The target is a glycosyltransferase from Clostridioides difficile, possibly a single domain of it.

Target sequence: MFCNDIDKFTLEFKHVLDGKRKINNPNEKLEYLHNMRILLNEYPFYNRIIKIFISELEESITESEEFKLLKDNFIIRIENMIENGKINDAKLLIEDYSKTFADDVKILNIKAILFMCEDKFEEADFALKKALSLDLENEDTIYNIEYLENLK

Starting minibinder sequence: SKNFNFDGWSAEELFERIFEVLAEIREAAARVARSGSPEDEEELEEAYRELKAVVREYFKKIFN

Folding the sequences together gives this model.
Amino acid sequence: MFCNDIDKFTLEFKHVLDGKRKINNPNEKLEYLHNMRILLNEYPFYNRIIKIFISELEESITESEEFKLLKDNFIIRIENMIENGKINDAKLLIEDYSKTFADDVKILNIKAILFMCEDKFEEADFALKKALSLDLENEDTIYNIEYLENLK
Amino acid sequence: SKNFNFDGWSAEELFERIFEVLAEIREAAARVARSGSPEDEEELEEAYRELKAVVREYFKKIFN
């Protein structure tokens, strides 16, 4: 068994898991989650271990009102960029959103609209099908699916 | 529930236990790689279940 990366992984993982301090600030909790996701990308052989940590951390964070407000503020910023015609800036904010938050119906519909504007119809269809799986009755998703079908 | 006898454990004790369980996972995975036996695979799965439990308790201690 090749374990060259095991000592590196353990050292980096201990640095991410600072066991001597409490983390009460919502931004610090999100930084912790971001660091765990970086480890997942760097150490794919340990992804099962890291996913356990991410899952338990996400449960601890996602029920907080502070997390919901951060997510909503992010969405508002993205929508404002689109309304002001700053499409490339909106795409950068969507990438940053994805580092912190799981996909939801709102961000998936936004992504689909941008994909359709770029004639990326397969990508738009995938995003809308995912949005539909999260909420079968969402009016924006249904509208965007019909709109996409008329573009093809 | 208090599930794996972590009652009264400090965040530091849970932190240390996490790394003990990670070592147990490495050893169990090595046994599975050598034998492939169902018994060794079940020991690996039990170590992963323990990891989930100790990580849950650890995050309860360090996040509000």
């Amino acid at each position: 068994m090749f374990c060259n990366d095991i000592d590196k992984f353990t050292l980096e993982f201990k640095h991410v898991l600072d066991g001597k301090r409490k983390i009460n600030n919502p931004n610090e909790k999100l930084e912790y989650l971001h660091n765990m996701r970086i480890l997942l990308n760097e150490y794919p052989f340990y992804n099962r271990i890291i996913k356990i940590f991410i899952s338990e951390l996400e449960e601890s964070i996602t029920e907080s009102e502070e997390f919901k407000l951060l997510k909503d503020n992010f969405i508002i910023r993205i929508e404002n960029m689109i309304e002001n015609g700053k499409i490339n800036d909106a795409k950068l904010l969507i990438e940053d959103y994805s580092k912190t938050f799981a996909d939801d119906v709102k961000i998936l519909n936004i992504k689909a609209i941008l994909f359709m504007c770029e004639d990326k119809f397969e990508e738009a269809d995938f995003a809308l099908k995912k949005a539909l799986s999260l909420d079968l009755e969402n009016e924006d998703t249904i509208y965007n699916i019909e709109y996409l079908e008329n573009l093809k | 529930s208090k599930n794996f006898n972590f009652d009264g454990w400090s965040a530091e004790e849970l932190f240390e236990r996490i790394f003990e369980v990670l070592a147990e996972i490495r050893e169990a995975a090595a046994r599975v790689a050598r034998s492939g036996s169902p018994e060794d695979e079940e020991e690996l799965e039990e170590a992963y279940r323990e990891l989930k439990a100790v990580v849950r308790e650890y995050f309860k201690k360090i996040f509000n």

All structures and outcomes described here are computed, and none is measured by experiment.

## Variant 1: Lys52→Tyr

In the starting design, the first reference, Lys52 on the binder's second helix lies against target Glu56. Consider Lys52→Tyr, which probably worsens predicted binding. The tyrosine contacts target Ile52 instead. Removing a positive charge beside an acidic residue may cost more than the new hydrophobic contact returns, and the reference is unchanged.

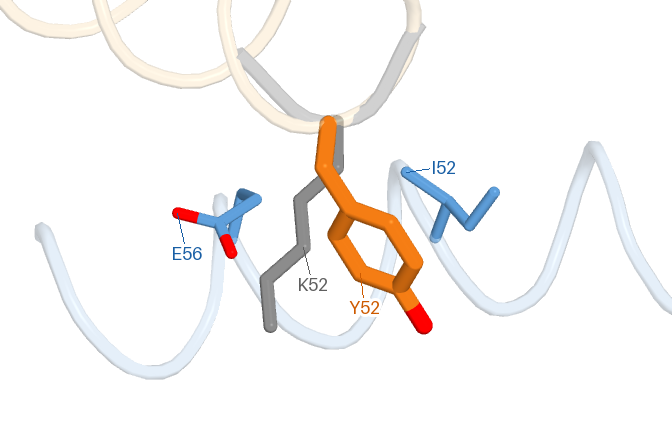
Lys52→Tyr, with the old side chain in gray, the new one in orange, and target Ile52 and Glu56 in blue. The close-ups each come from a single predicted structure, whose polar contacts are dashed; a bond that most other predictions lack is treated as absent in the text.

## Variant 2: Ile18→Ser + Glu45→Asn + Ile62→Leu

Ile18 on the first helix contacts target Phe53. On the second, Glu45 forms a salt bridge with target Arg48, while Ile62 touches target Tyr32 and shares a backbone hydrogen bond with target Ile23. The predicted outcome for engagement of the target is a loss.

Ser18 and Asn45 hardly reach the former partners. Leu62 keeps the backbone bond, but target Tyr32 loses contact with binder positions 59, 62 and 63. Reduced hydrophobic contact and the missing charge pair may both contribute.

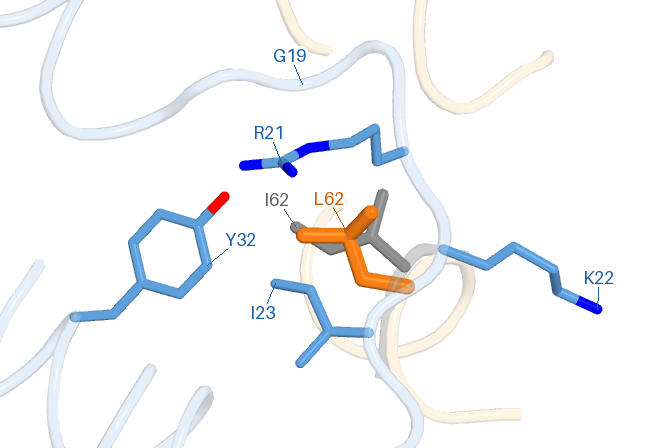
Ile62→Leu beside target Arg21, Lys22, Ile23 and Tyr32.

## Variant 3: Leu22→His + Ile62→Glu + Phe63→Val

Leu22 on the first helix meets target Phe13 and Ile49. Ile62 adjoins target Ile23 and Tyr32, and Phe63 touches both, along with target Lys29, Leu57 and Ser60. With these substitutions on the binder, predicted binding is far down against the reference. No reliable bound arrangement emerges. Placing polar groups at two hydrophobic contacts while shrinking a third is a plausible cause.

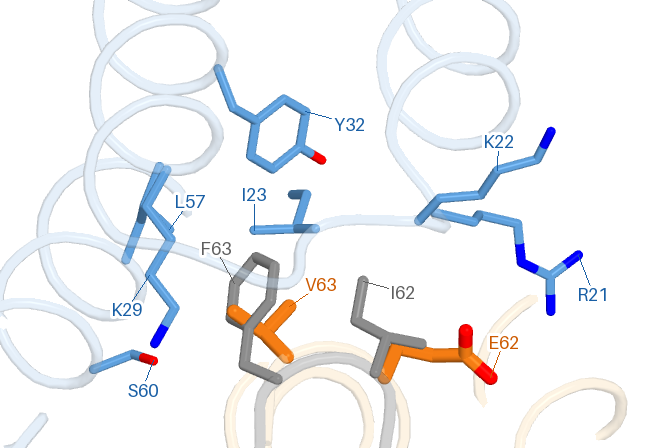
Ile62→Glu + Phe63→Val near target Ile23, Lys29, Tyr32 and Leu57.

## Variant 4: Arg26→Asn + Tyr48→Glu + Asn64→Thr

Arg26 on the first helix contacts target Ile6, Tyr48 on the second rests against target Arg48, and the terminal Asn64 only grazes target Ile23, Asn24 and Lys29. Together, the substitutions tend to worsen modelled binding.

Asn26 has no stable partner, and Thr64 stays peripheral. Glu48 forms a salt bridge with target Arg48, but binder Glu45 loses its own, and binder Phe63 leaves target Tyr32. The variant seems to exchange one charge pair for another while giving up contact surface.

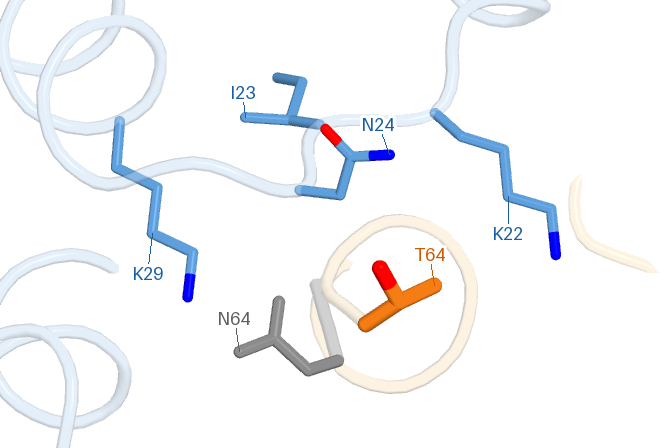
Asn64→Thr beside target Lys22, Ile23, Asn24 and Lys29.

## Variant 5: Ile18→Tyr

Binder Ile18 sits against target Phe53. The computed outcome of Ile18→Tyr is a loss of binding. The tyrosine reaches target Phe13 as well as Phe53, and binder Tyr58 gains target Leu17. However, binder Phe19 loses target Phe13 and Leu17, and binder Phe15 loses target Gly19. The larger ring probably crowds its neighbours out of their contacts.

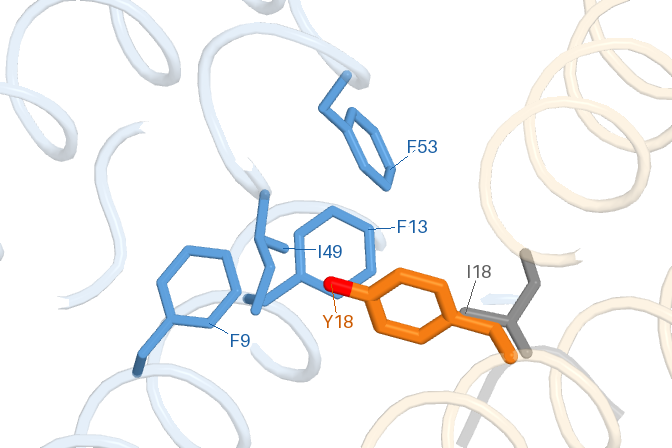
Ile18→Tyr among target Phe9, Phe13, Ile49 and Phe53.

## Variant 6: Tyr48→Leu

The ring of binder Tyr48 lies against target Arg48. With leucine in its place, predicted binding is down against the reference. Leu48 contacts target Ile52 instead of Arg48. A flat aromatic face generally pairs well with arginine, and a shorter, branched side chain appears to be a poor replacement here.

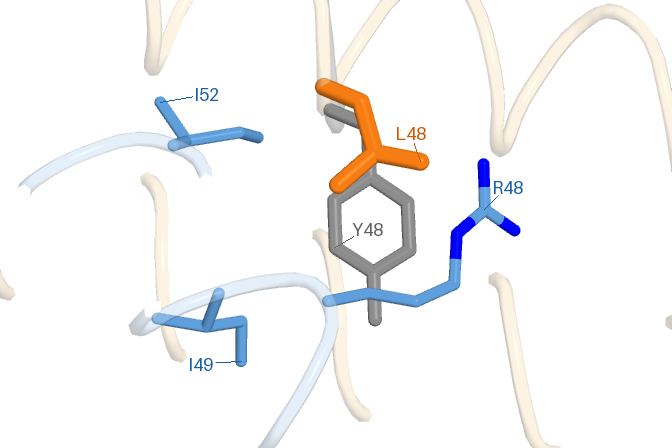
Tyr48→Leu beside target Arg48, Ile49 and Ile52.

## Variant 7: Arg26→Phe

Binder Arg26 contacts only target Ile6. Consider Arg26→Phe, which is predicted to improve binding. The phenylalanine keeps that contact and adds target Phe9, Tyr46 and Ile49. This aliphatic and aromatic patch probably accommodates a nonpolar ring more readily than a charged group that is costly to bury. The variant becomes the reference.

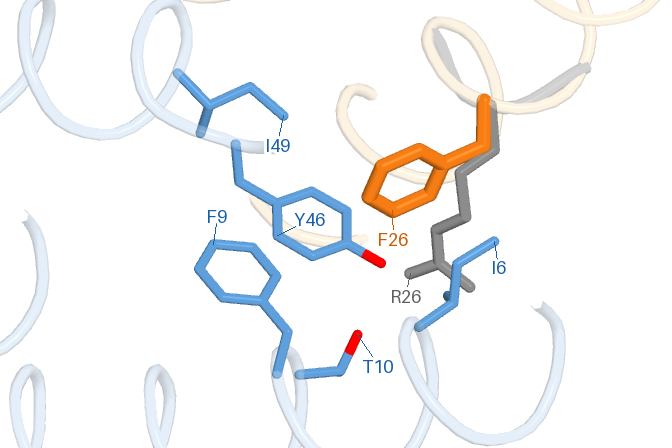
Arg26→Phe among target Ile6, Phe9, Tyr46 and Ile49.

## Variant 8: Glu12→Arg + Glu45→Lys + Tyr48→Phe

Glu12 on the first helix brushes target Lys20, Glu45 pairs with target Arg48, and Tyr48 now touches target Arg48 and Ile52. The predicted outcome for engagement of the target is a large loss. The binder cannot be placed with confidence, so its new contacts are unknown. Both charge reversals put positive groups near basic target residues, which suggests repulsion, although neither is tested alone.

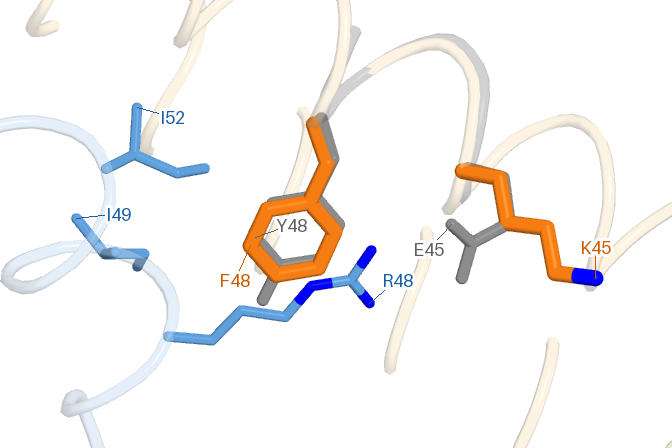
Glu45→Lys + Tyr48→Phe, overlaid on the earlier design's pose, with target Arg48, Ile49 and Ile52.

## Variant 9: Glu16→Asp + Ala29→Asp + Phe63→Leu

Glu16 and Ala29 on the first helix have no consistent target partners, whereas Phe63 contacts target Ile23, Lys29, Leu57 and Ser60. With these substitutions on the binder, computed binding is up against the reference.

Neither aspartate engages the target steadily. Leu63 retains all those partners except Ser60 and adds a backbone hydrogen bond to target Lys29, while binder Leu51 loses target Ile49. A better fit at the helix end is plausible, but indirect effects of the aspartates cannot be excluded. All three substitutions are carried forward.

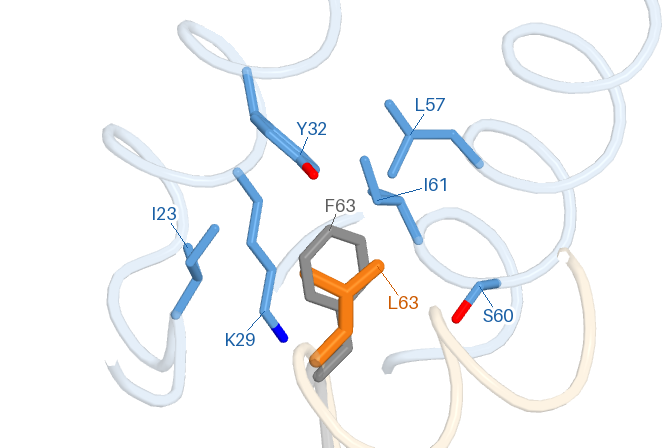
Phe63→Leu near target Ile23, Lys29, Leu57 and Ser60.

## Variant 10: Arg56→Ser

Arg56 on the second helix lies against target Glu56 and forms a salt bridge with it. Consider Arg56→Ser, which tends to leave predicted binding alone. The serine scarcely reaches the glutamate, so the bridge appears to add little, perhaps because water competes for both charges. The reference keeps arginine.

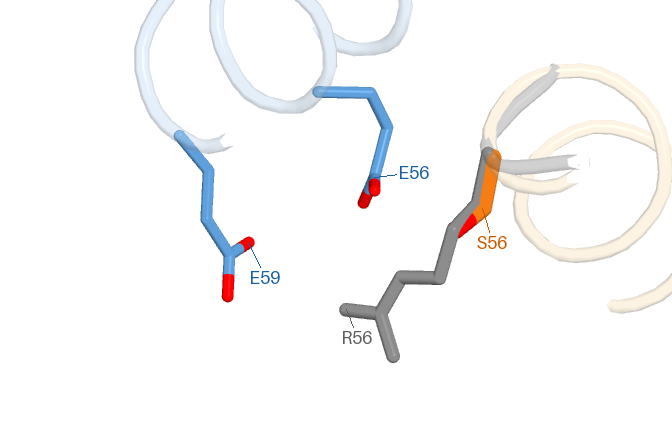
Arg56→Ser beside target Glu56 and Glu59.

## Variant 11: Ile62→Thr

Binder Ile62 touches target Tyr32 and bonds through its backbone to target Ile23. The modelled outcome of Ile62→Thr is essentially no change in binding. Thr62 contacts target Arg21 instead. Binder Tyr58 loses a hydrogen bond to the backbone of target Gly19, while binder Leu51 regains target Ile49. These shifts may offset one another, and the substitution is not retained.

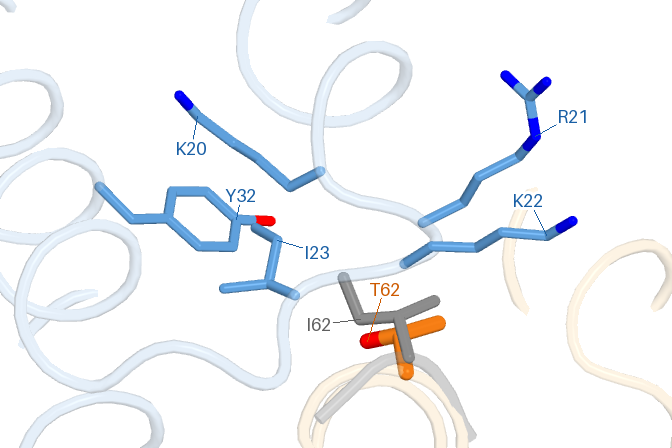
Ile62→Thr near target Arg21, Ile23 and Tyr32.

## Variant 12: Val55→Ala

Val55 on the second helix faces target Phe53 and Glu56. With Val55→Ala on the binder, predicted binding is up against the reference. Alanine keeps both partners, and binder Leu51 recovers its contact with target Ile49. That contact also returns in variant 11 without benefit, so it is an incomplete explanation. The smaller side chain may let the helix settle more closely against the target. This variant becomes the reference.

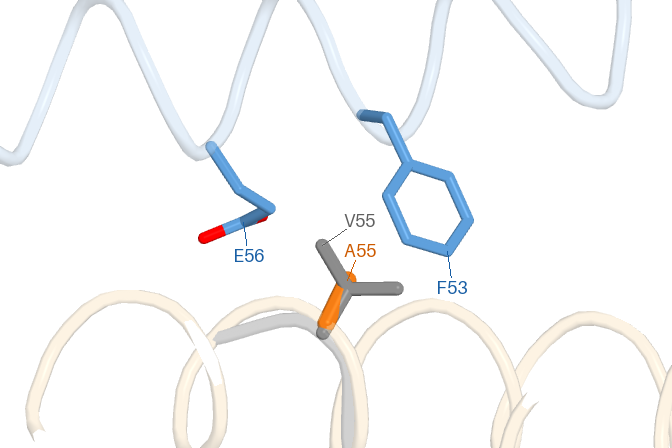
Val55→Ala beside target Phe53 and Glu56.

## Variant 13: Phe15→His + Phe19→Ile + Phe59→Tyr

On the first helix, Phe15 contacts target Lys14, Leu17 and Asp18, and Phe19 contacts target Thr10, Phe13, Lys14 and Leu17. On the second, Phe59 meets target Leu17, Tyr32, Phe53, Glu56 and Leu57. The combined substitutions tend to leave computed binding where it is.

His15 keeps only target Leu17, Ile19 keeps only target Lys14, and Tyr59 loses target Leu17 and Tyr32. The contacts do not explain why these losses are tolerated. The reference stands.

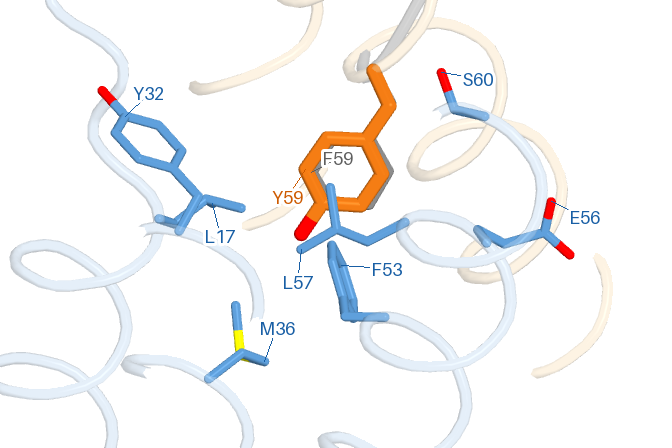
Phe59→Tyr among target Leu17, Tyr32, Phe53, Glu56 and Leu57.

## Variant 14: Tyr48→Gly + Lys52→Asn + Phe59→Val

Along the second helix, Tyr48 covers target Arg48, Ile49 and Ile52, Lys52 touches target Ile52 and Glu56, and Phe59 occupies the patch around target Phe53 and Leu57. The predicted outcome for engagement of the target is a large loss, with no dependable model of the complex. Removing two rings and shortening the lysine probably strips away much of this helix's contact surface, and glycine may also destabilize the helix itself.

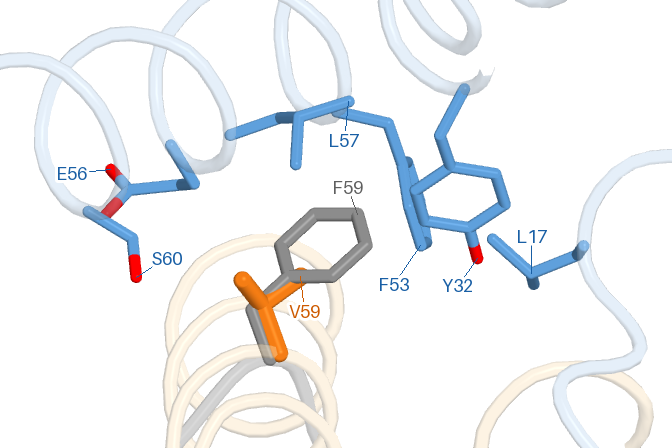
Phe59→Val, overlaid on the earlier design's pose, with target Leu17, Tyr32, Phe53 and Leu57.

## Variant 15: Tyr48→Phe

Binder Tyr48 contacts target Arg48, Ile49 and Ile52. With phenylalanine there, predicted binding is flat against the reference, which keeps tyrosine. The same contacts persist, suggesting that the ring matters more than the hydroxyl. Although the surrounding sequence differs, this also points to the charge reversals as the likelier cause of the loss in variant 8.

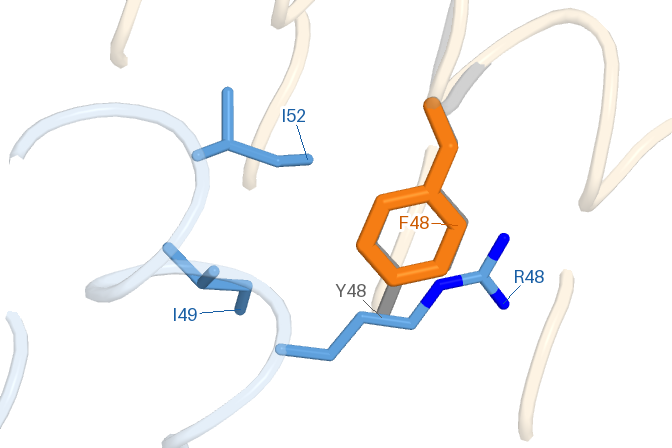
Tyr48→Phe beside target Arg48, Ile49 and Ile52.

## Variant 16: Leu22→Phe

Binder Leu22 rests against target Phe13 and Ile49. Consider Leu22→Phe, which is expected to leave binding about the same. The ring adds target Phe9 and Phe53, while target Ile49 gains binder Ile25 and loses binder Tyr48. The site seems to accept the extra bulk by redistributing contacts, and the reference keeps leucine.

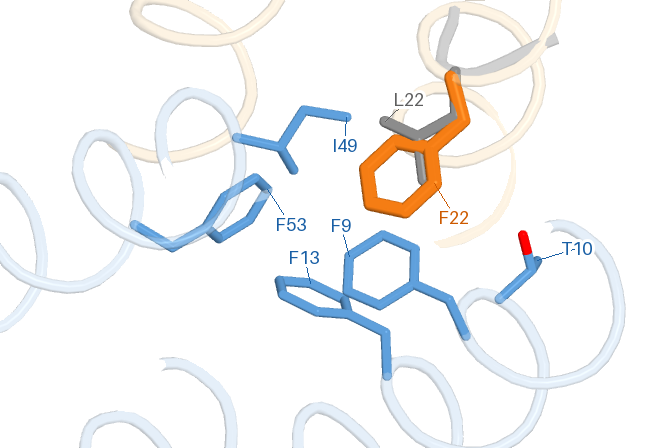
Leu22→Phe among target Phe9, Phe13, Ile49 and Phe53.

## Variant 17: Leu51→Ile

Leu51 on the second helix touches target Ile49 and Phe53. The computed outcome of Leu51→Ile is no appreciable change in binding. Isoleucine keeps only target Phe53, which suggests that the contact with target Ile49 is dispensable at this position. The substitution is not carried forward.

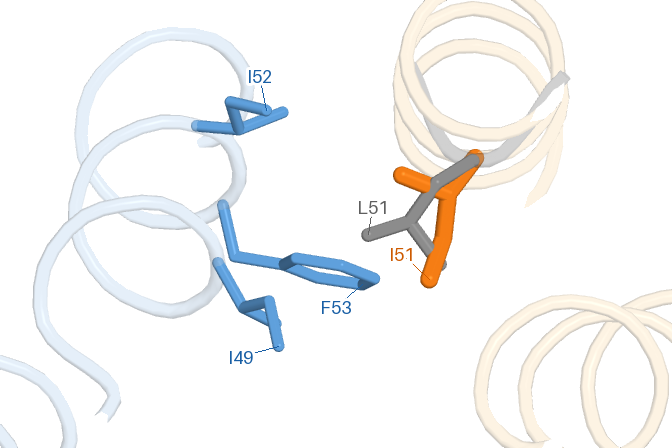
Leu51→Ile near target Ile49, Ile52 and Phe53.

## The resulting design

The best design is variant 12, which carries Glu16→Asp + Arg26→Phe + Ala29→Asp + Val55→Ala + Phe63→Leu relative to the start. Its predicted binding is far better than that of the starting design, and its interface is modelled with confidence.

Final sequence: SKNFNFDGWSAEELFDRIFEVLAEIFEADARVARSGSPEDEEELEEAYRELKAVAREYFKKILN

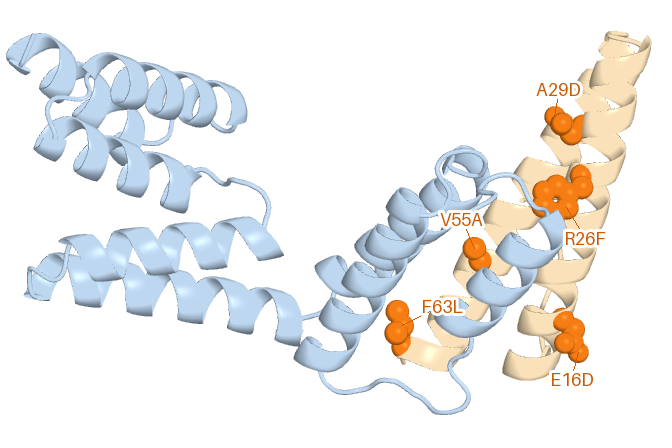
The whole final complex, with the target in pale blue, the binder in pale orange, and side chains that differ from the start as orange spheres.

## What the predictions favor

The predictions favor two helices presenting a largely hydrophobic face to target Phe13, Leu17, Ile49 and Phe53. On the binder's first helix, the clearest preference is phenylalanine at 26, reaching target Ile6, Phe9, Tyr46 and Ile49. Binder position 18 suits isoleucine better than the bulkier tyrosine, while 22 accepts leucine or phenylalanine. Binder Phe15 and Phe19 make broad contacts, yet tolerate histidine and isoleucine in the one combination examined.

On the second helix, the predictions favor an aromatic ring at 48 against target Arg48, probably supported by an acidic residue at 45. Binder position 51 takes leucine or isoleucine, and 55 does better with the small alanine than with valine. A ring at 59 appears useful, although that position is never changed alone. At the helix end, binder Ile62 and Leu63 make backbone hydrogen bonds to target Ile23 and Lys29, respectively, though threonine is tolerated at 62 and the support for Leu63 comes from a combined variant. Binder Lys52 is probably worth keeping near target Glu56, whereas binder Arg56 is replaceable.

The largest predicted losses come from combinations that put polar groups at hydrophobic contacts, place positive charges near target Lys20 and Arg48, or remove the rings at binder positions 48 and 59 together. These are the changes the predictions most clearly advise against.